# Mutating an antibody Fv against an ArsR family regulator

The target was an ArsR family transcriptional regulator from Pseudomonadota.

Target sequence: MDTEDTIAVLSAIAQPTRLAAFRLLARAEPRGISAGDLARRLDVPQNTLSSHLAVLAQAGLVRGERRSRSIIYRPDLSGVREAVLFLLADCCDGRPEICAPVRDTLSRLCQPDEEACCK

Starting Fv, numbered sequentially along each chain: VH: EVQLVQSGAEVKKPGSSVKVSCKASGGTFSNYEISWVRQAPGQGLEWMGGIIMSRGYPNYAQKFQGRVTITADESTSTAYMELSSLRSEDTAVYYCARNDLSEDDVGYYFESWGQGTLVTVSS VL: NFMLTQPHSVSESPGKTVTISCTRSSGSIEHQYVYWYQQRPGSAPTTVIYRNDERPSGVPDRFSGSIDSSSNSASLTISGLKTEDEADYYCQSDDVYLNQAVFGGGTKLTVL

Here is the predicted structure of the unmutated complex.
Amino acid sequence: MDTEDTIAVLSAIAQPTRLAAFRLLARAEPRGISAGDLARRLDVPQNTLSSHLAVLAQAGLVRGERRSRSIIYRPDLSGVREAVLFLLADCCDGRPEICAPVRDTLSRLCQPDEEACCK
Amino acid sequence: EVQLVQSGAEVKKPGSSVKVSCKASGGTFSNYEISWVRQAPGQGLEWMGGIIMSRGYPNYAQKFQGRVTITADESTSTAYMELSSLRSEDTAVYYCARNDLSEDDVGYYFESWGQGTLVTVSS
Amino acid sequence: NFMLTQPHSVSESPGKTVTISCTRSSGSIEHQYVYWYQQRPGSAPTTVIYRNDERPSGVPDRFSGSIDSSSNSASLTISGLKTEDEADYYCQSDDVYLNQAVFGGGTKLTVL
């Protein structure tokens, strides 16, 4: 992950509705949530939520999956993990007590296999 | 059926810390959250925070951020709540409660409660 | 942040009907589920209303819940009041943006 990718991920999350949507999706794993249910729970119009989901999807933070009559959204937690690890790549040379715990915690968070991530 | 068994009552001095345990057993869902809810004498219920057992990272109410630490040991199905810098107004019954993160509801619903742990803070 | 406001106390005679309100201060009451808990002295809370208006197994059908979008409130209604209904009652819902549970202040029901 490079600087441009990291900025895209952080920019996509830096908005109250998008942050809340992402956290709600993470809480719902592995089930996912439909766009309609997300809009209802976040108390926003569906067209507004669709715009937010498009921003998150373009940053690689959510993906839609068709299930029967609905599109179900799930988070992709690897993008957040990689962005945080990018921020920490050159930090804390004199402060390993700060950076090492964060790196260790993140390495346990969500493996590349999405199904394993949420178990 | 879910059972939540908490550690016993504690008497503490101001400025100290208390750590309460909550052991969960039973239930059909593997993905659940343990929340901590306190109730001061004669007062209402107050949510302090929670932890999804399989994920191990807590979420705290803003009022308690910085004083409460919630942890989980998934291998023993036990959650812990530690409250530091105790004051007399922290005297309360501390409940753990279980929220099953079922496919139909990802919000907070507390179907099962522990018996409560009385923490008394006095000099 | 939002609050759930309940009356501090209500009272009514046996056999009558009481309604306990739970008003949400911001955001729509209908977009998050409301749960109702009964608490007797010295005991942990137990659920009397699940997901706005459903009764868990073992809860008498004289307990009912409802949502009123126009007043942005939930209500717990107990008909045919019995002395055993004397307890504290709490509503609870979610703050989705803070990812937190929020309880109402509680209502003491006295059956006289």

All structures and binding effects here were predicted by computation, and none was measured.

## The heavy chain at target Arg27 and Arg31

The first mutant changed heavy-chain glutamate 103 to aspartate. The glutamate's backbone had hydrogen-bonded to target Arg31. Predicted binding was essentially unchanged, and the starting design remained the baseline. Asp103 only grazed Arg31, suggesting that the bond contributed little.

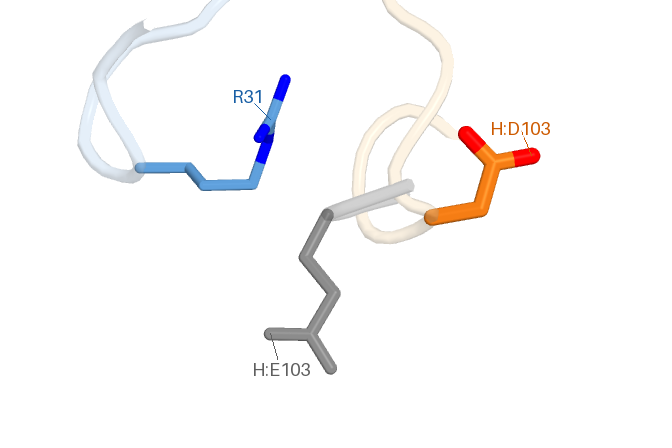
Heavy-chain glutamate 103 to aspartate beside target Arg31, with the old side chain gray, the new one orange and target residues blue. Each close-up shows one of several predicted models, with close polar atoms joined by dashes; a bond that most other predictions lack is treated as absent in the text.

Heavy-chain tyrosine 108 to aspartate replaced a ring that lay against target Arg27. This was predicted to destabilize the complex severely. The Fv could not be placed reliably, so the lost ring was only a plausible cause.

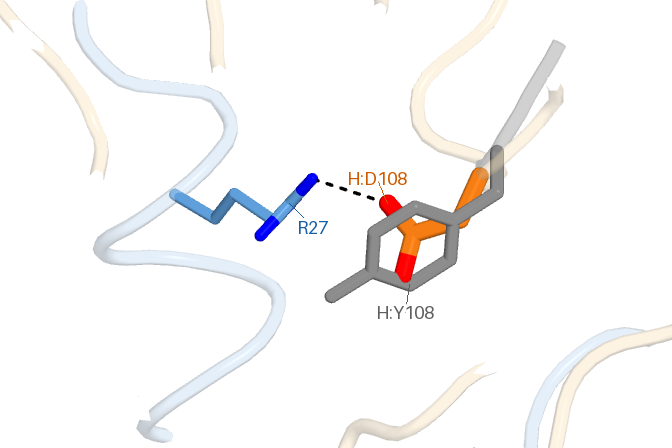
Heavy-chain tyrosine 108 to aspartate, with target Arg27.

A double mutant combined heavy-chain leucine 101 to aspartate and glycine 107 to tryptophan. Leu101 had brushed target Arg27, and the Gly107 backbone had hydrogen-bonded to it. The pair came out far behind in the prediction, with no dependable binding arrangement. Tryptophan may have crowded the loop, but neither mutation was tested alone.

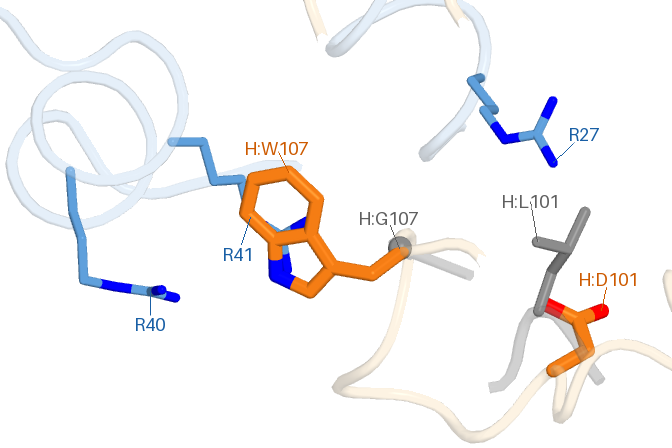
Heavy-chain leucine 101 to aspartate and glycine 107 to tryptophan, with target Arg27, Arg40 and Arg41.

Heavy-chain glutamate 33 to aspartate and tyrosine 108 to glutamine altered both the salt bridge and the ring contact with target Arg27. Predicted binding was reduced. Asp33 kept the salt bridge while Gln108 hardly reached the arginine, which pointed tentatively to the missing ring.

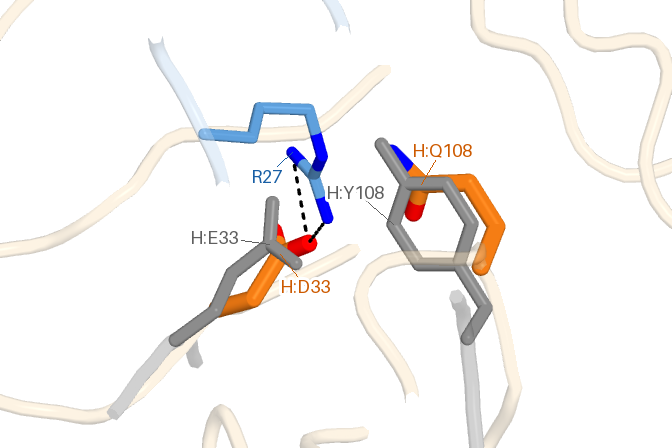
Heavy-chain glutamate 33 to aspartate and tyrosine 108 to glutamine, with target Arg27.

Heavy-chain aspartate 105 to arginine was paired with tyrosine 108 to lysine. Asp105 had lightly touched target Arg41, while Tyr108 rested on target Arg27. By the model, this mutant was less likely to bind. Arg105 found no lasting partner, and Lys108 put a probably repulsive positive charge near Arg27. Heavy-chain Arg55 also lost its bond to target Glu29, and light-chain Asp94 and Val96 lost their respective contacts with target Arg41 and Leu42.

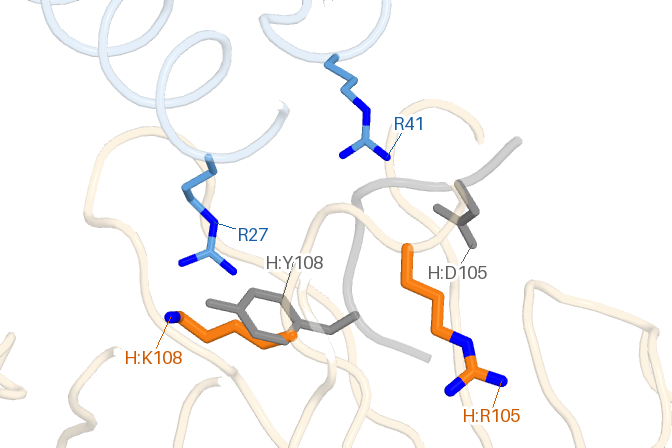
Heavy-chain aspartate 105 to arginine and tyrosine 108 to lysine, with target Arg27 and Arg41.

Heavy-chain tyrosine 108 to tryptophan changed the ring facing target Arg27. It was predicted to stabilize the complex and became the baseline. Trp108 still lay against Arg27, and its broader indole probably offered the arginine more surface. Heavy-chain Arg55 gained packing and a hydrogen bond with that same arginine, and light-chain Asn99 met target Arg23.

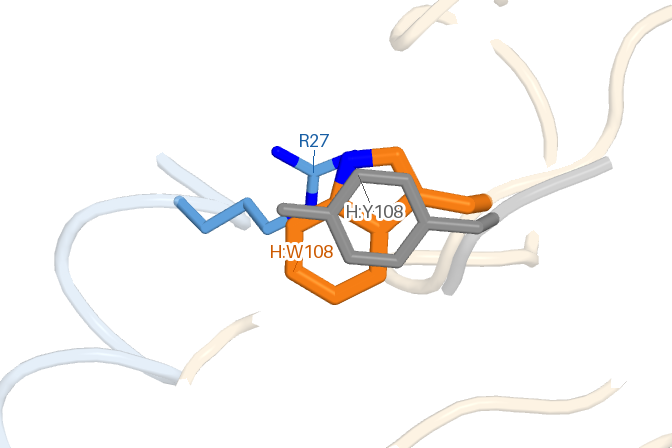
Heavy-chain tyrosine 108 to tryptophan, with target Arg27.

Heavy-chain arginine 55 to glutamate replaced a side chain that hydrogen-bonded to the backbone of target Ala26, Arg27 and Glu29 and leaned on Arg27. The mutant fell behind in the prediction. Glu55 held no consistent contact, probably because a carboxylate cannot donate hydrogen bonds to backbone carbonyls.

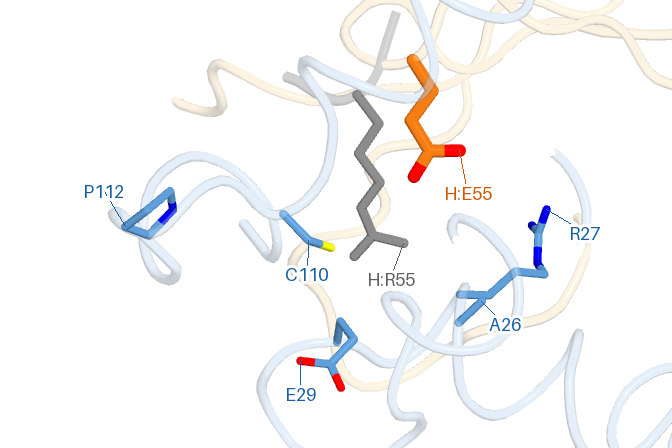
Heavy-chain arginine 55 to glutamate, with target residues including Ala26, Arg27 and Glu29.

## The light chain at target Leu42 and Asp43

Light-chain tyrosine 97 to lysine replaced a residue that nestled against target Pro16, Ala20 and Leu42 and hydrogen-bonded to the Leu42 backbone. Predicted binding was reduced. Lys97 only skimmed Ala20 and Leu42, and a flexible, charged side chain likely suited this nonpolar patch poorly.

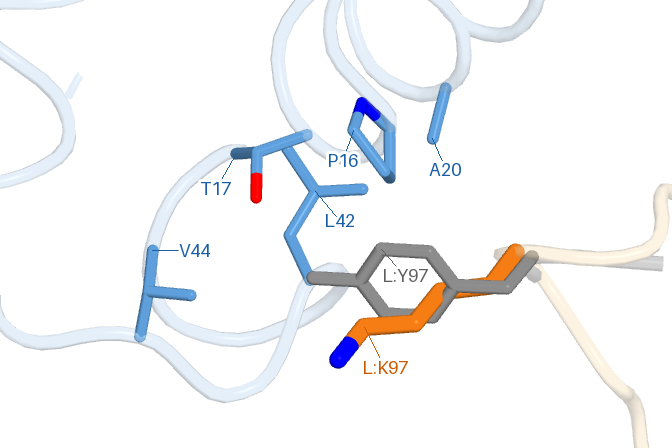
Light-chain tyrosine 97 to lysine, with target residues including Pro16, Ala20 and Leu42.

Light-chain histidine 31 to serine came next. The histidine had contacted target Arg40 and Asp43, hydrogen-bonding to the former through its backbone and the latter through its side chain. Predicted binding improved, and Ser31 joined heavy-chain Trp108 in the baseline. Serine kept only the backbone bond to Arg40 and the packing against Asp43, while heavy-chain Arg55 stopped leaning on target Arg27. These contacts did not explain the gain.

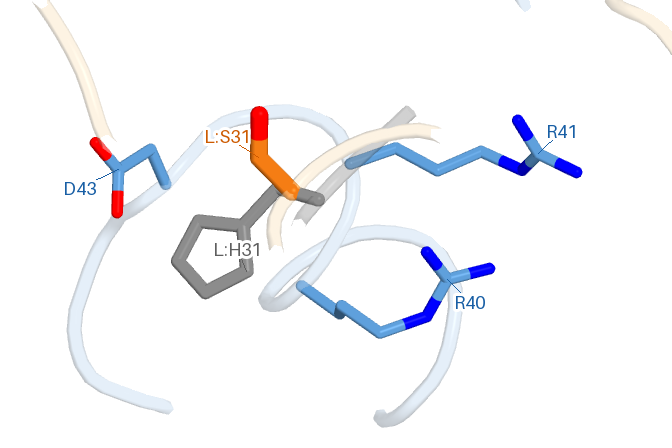
Light-chain histidine 31 to serine, with target Arg40, Arg41 and Asp43.

## Across the heavy-chain loops

Heavy-chain valine 106 to phenylalanine enlarged a residue that sat against target Ala28 and bonded through its backbone to target Arg27. The prediction was about level, so valine stayed. Phe106 kept both contacts and reached target Arg31 and Ile33, but light-chain Val96 parted from target Leu24, perhaps offsetting the added packing.

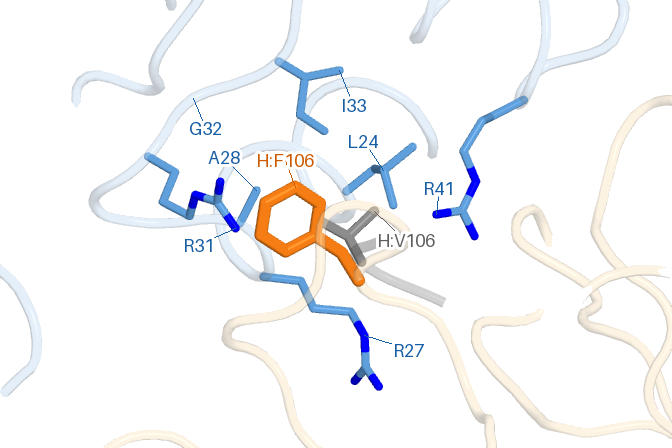
Heavy-chain valine 106 to phenylalanine, with target residues including Arg27, Ala28, Arg31 and Ile33.

Heavy-chain isoleucine 52 to aspartate accompanied arginine 55 to threonine. Ile52 had grazed target Arg27, and Arg55 had bonded to the backbone of target Ala26 and Glu29. The model made this mutant far less likely to bind. Asp52 had no stable contact, and the Thr55 backbone bonded to target Arg108, suggesting a shifted pose. Losing the Arg55 bonds may have contributed, though the effect of Asp52 could not be separated.

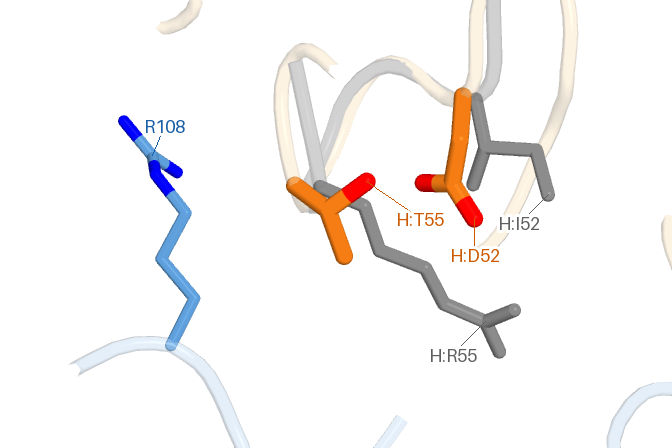
Heavy-chain isoleucine 52 to aspartate and arginine 55 to threonine, with target Arg108 and the old binder overlaid on the new pose.

Heavy-chain tryptophan 108 to aspartate exchanged the ring on target Arg27 for a negative charge. The mutation was predicted to destabilize the complex. Asp108 formed a salt bridge with Arg27 and light-chain Val96 gained contact with target Arg41, but heavy-chain Gly107 lost its backbone bond to Arg27. Charge pairing apparently could not replace an aromatic face here.

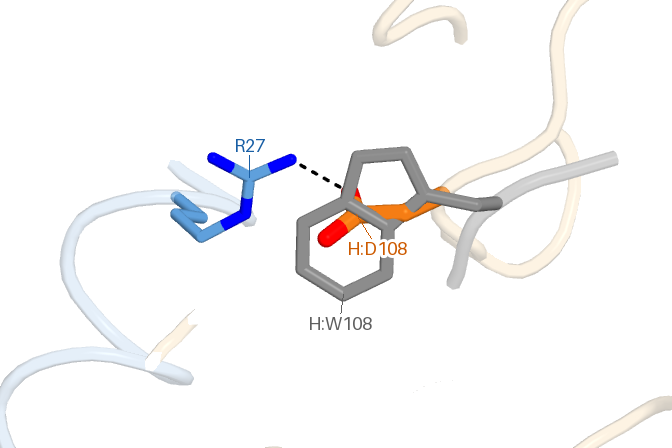
Heavy-chain tryptophan 108 to aspartate, with target Arg27.

Heavy-chain asparagine 31 to isoleucine altered a residue in faint contact with target Glu29. Predicted binding hardly moved, and the baseline stood. Ile31 merely brushed target Glu29 and Pro30, probably too peripheral to matter.

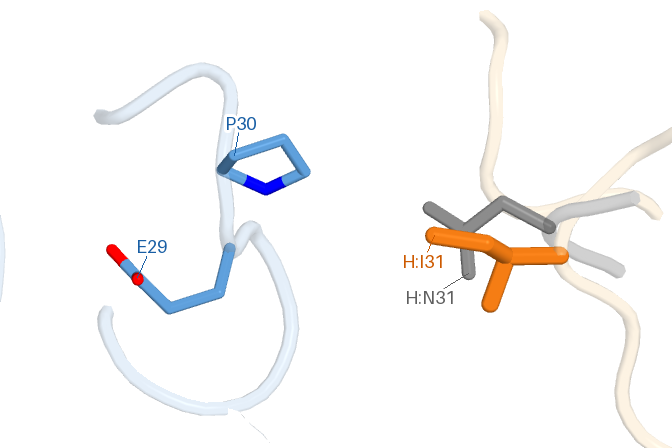
Heavy-chain asparagine 31 to isoleucine, with target Glu29 and Pro30.

Heavy-chain aspartate 105 to glutamate lengthened a side chain that just reached target Arg31 and Arg41. It came out roughly even in the prediction and was not kept. Glu105 made no persistent contact, but there had seemingly been little to lose.

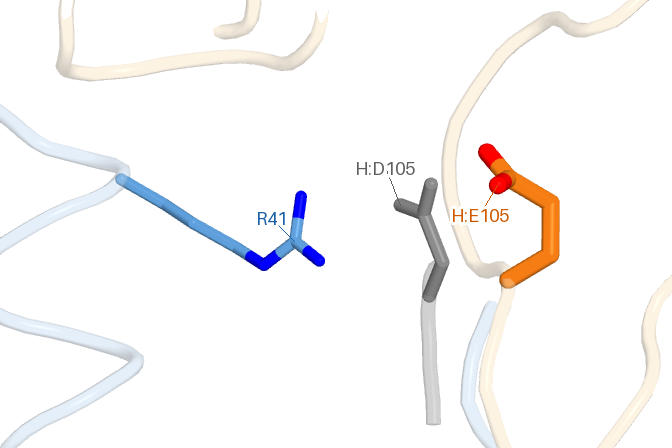
Heavy-chain aspartate 105 to glutamate, with target Arg41.

## Light-chain CDR3 and CDR1

Light-chain tyrosine 97 to serine shortened the residue covering target Pro16, Ala20 and Leu42. Predicted binding was greatly reduced. Ser97 retained only a slight touch on Ala20, and the bond to the Leu42 backbone disappeared. A salt bridge gained between light-chain Asp94 and target Arg41 did not compensate. As with lysine, the likely cost was losing the ring's fit to the nonpolar patch.

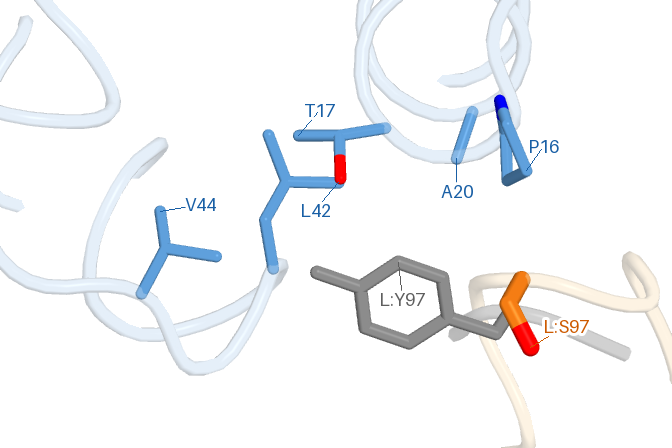
Light-chain tyrosine 97 to serine, with target residues including Pro16, Ala20 and Leu42.

Light-chain glycine 27 to arginine was combined with glutamine 32 to asparagine. Gly27 had scarcely met target Asp43, while Gln32 had rested against target Arg41 and hydrogen-bonded to its backbone and side chain. The pair came out ahead in the prediction and entered the baseline. The new arginine lay against Asp43 and bonded to the backbone of target Leu42 and Asp43. Asn32 kept the Arg41 bonds but lost the packing. The arginine's reach offered a plausible explanation, though neither mutation was isolated.

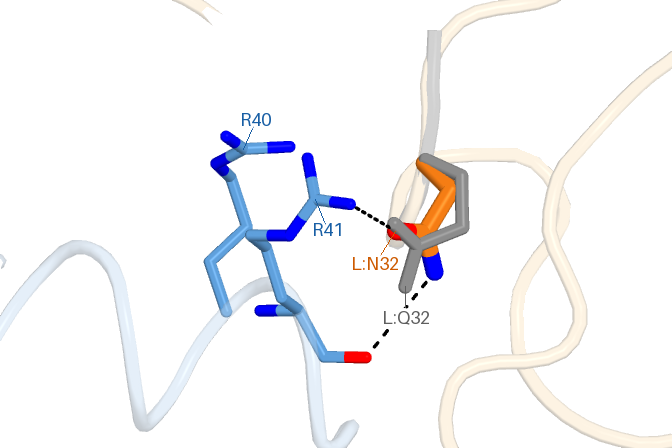
Light-chain glutamine 32 to asparagine, with target Arg40 and Arg41.

## The whole interface

The best design carried heavy-chain Trp108 and light-chain Arg27, Ser31 and Asn32. Its predicted binding was greatly improved over the start, and its interface was modelled with confidence.

Final sequence: VH: EVQLVQSGAEVKKPGSSVKVSCKASGGTFSNYEISWVRQAPGQGLEWMGGIIMSRGYPNYAQKFQGRVTITADESTSTAYMELSSLRSEDTAVYYCARNDLSEDDVGWYFESWGQGTLVTVSS VL: NFMLTQPHSVSESPGKTVTISCTRSSRSIESNYVYWYQQRPGSAPTTVIYRNDERPSGVPDRFSGSIDSSSNSASLTISGLKTEDEADYYCQSDDVYLNQAVFGGGTKLTVL

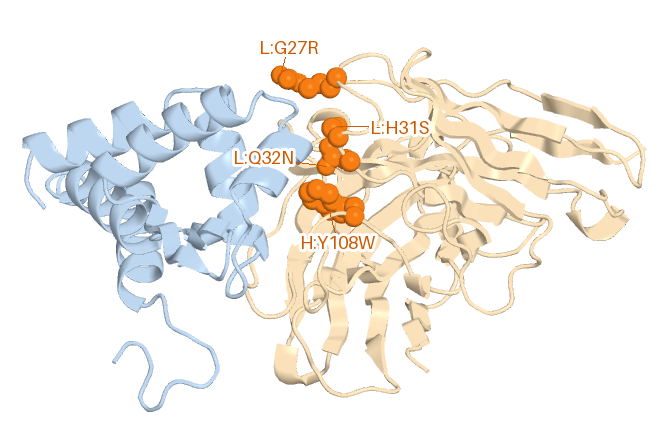
The final complex, with the target pale blue, the binder pale orange and side chains that differ from the start as orange spheres.

The predictions favored enclosing target Arg27 with the heavy chain. This meant an aromatic residue at 108, preferably tryptophan, and an arginine at 55 to donate hydrogen bonds to the nearby target backbone. The Glu33 salt bridge and the backbone bonds of Val106 and Gly107 completed that site.

On the light chain, they favored Tyr97 over the nonpolar patch of target Pro16, Ala20 and Leu42. Along target Arg40 to Asp43, they preferred a small serine at light-chain position 31 and the hydrogen-bonding combination of light-chain Arg27 and Asn32.

They disfavored charged replacements for either key ring, an acid at heavy-chain position 55, and heavy-chain Asp101 together with Trp107. Single mutations at heavy-chain positions 31, 103, 105 and 106 made little predicted difference, and neither extra contacts nor a new salt bridge guaranteed a predicted gain.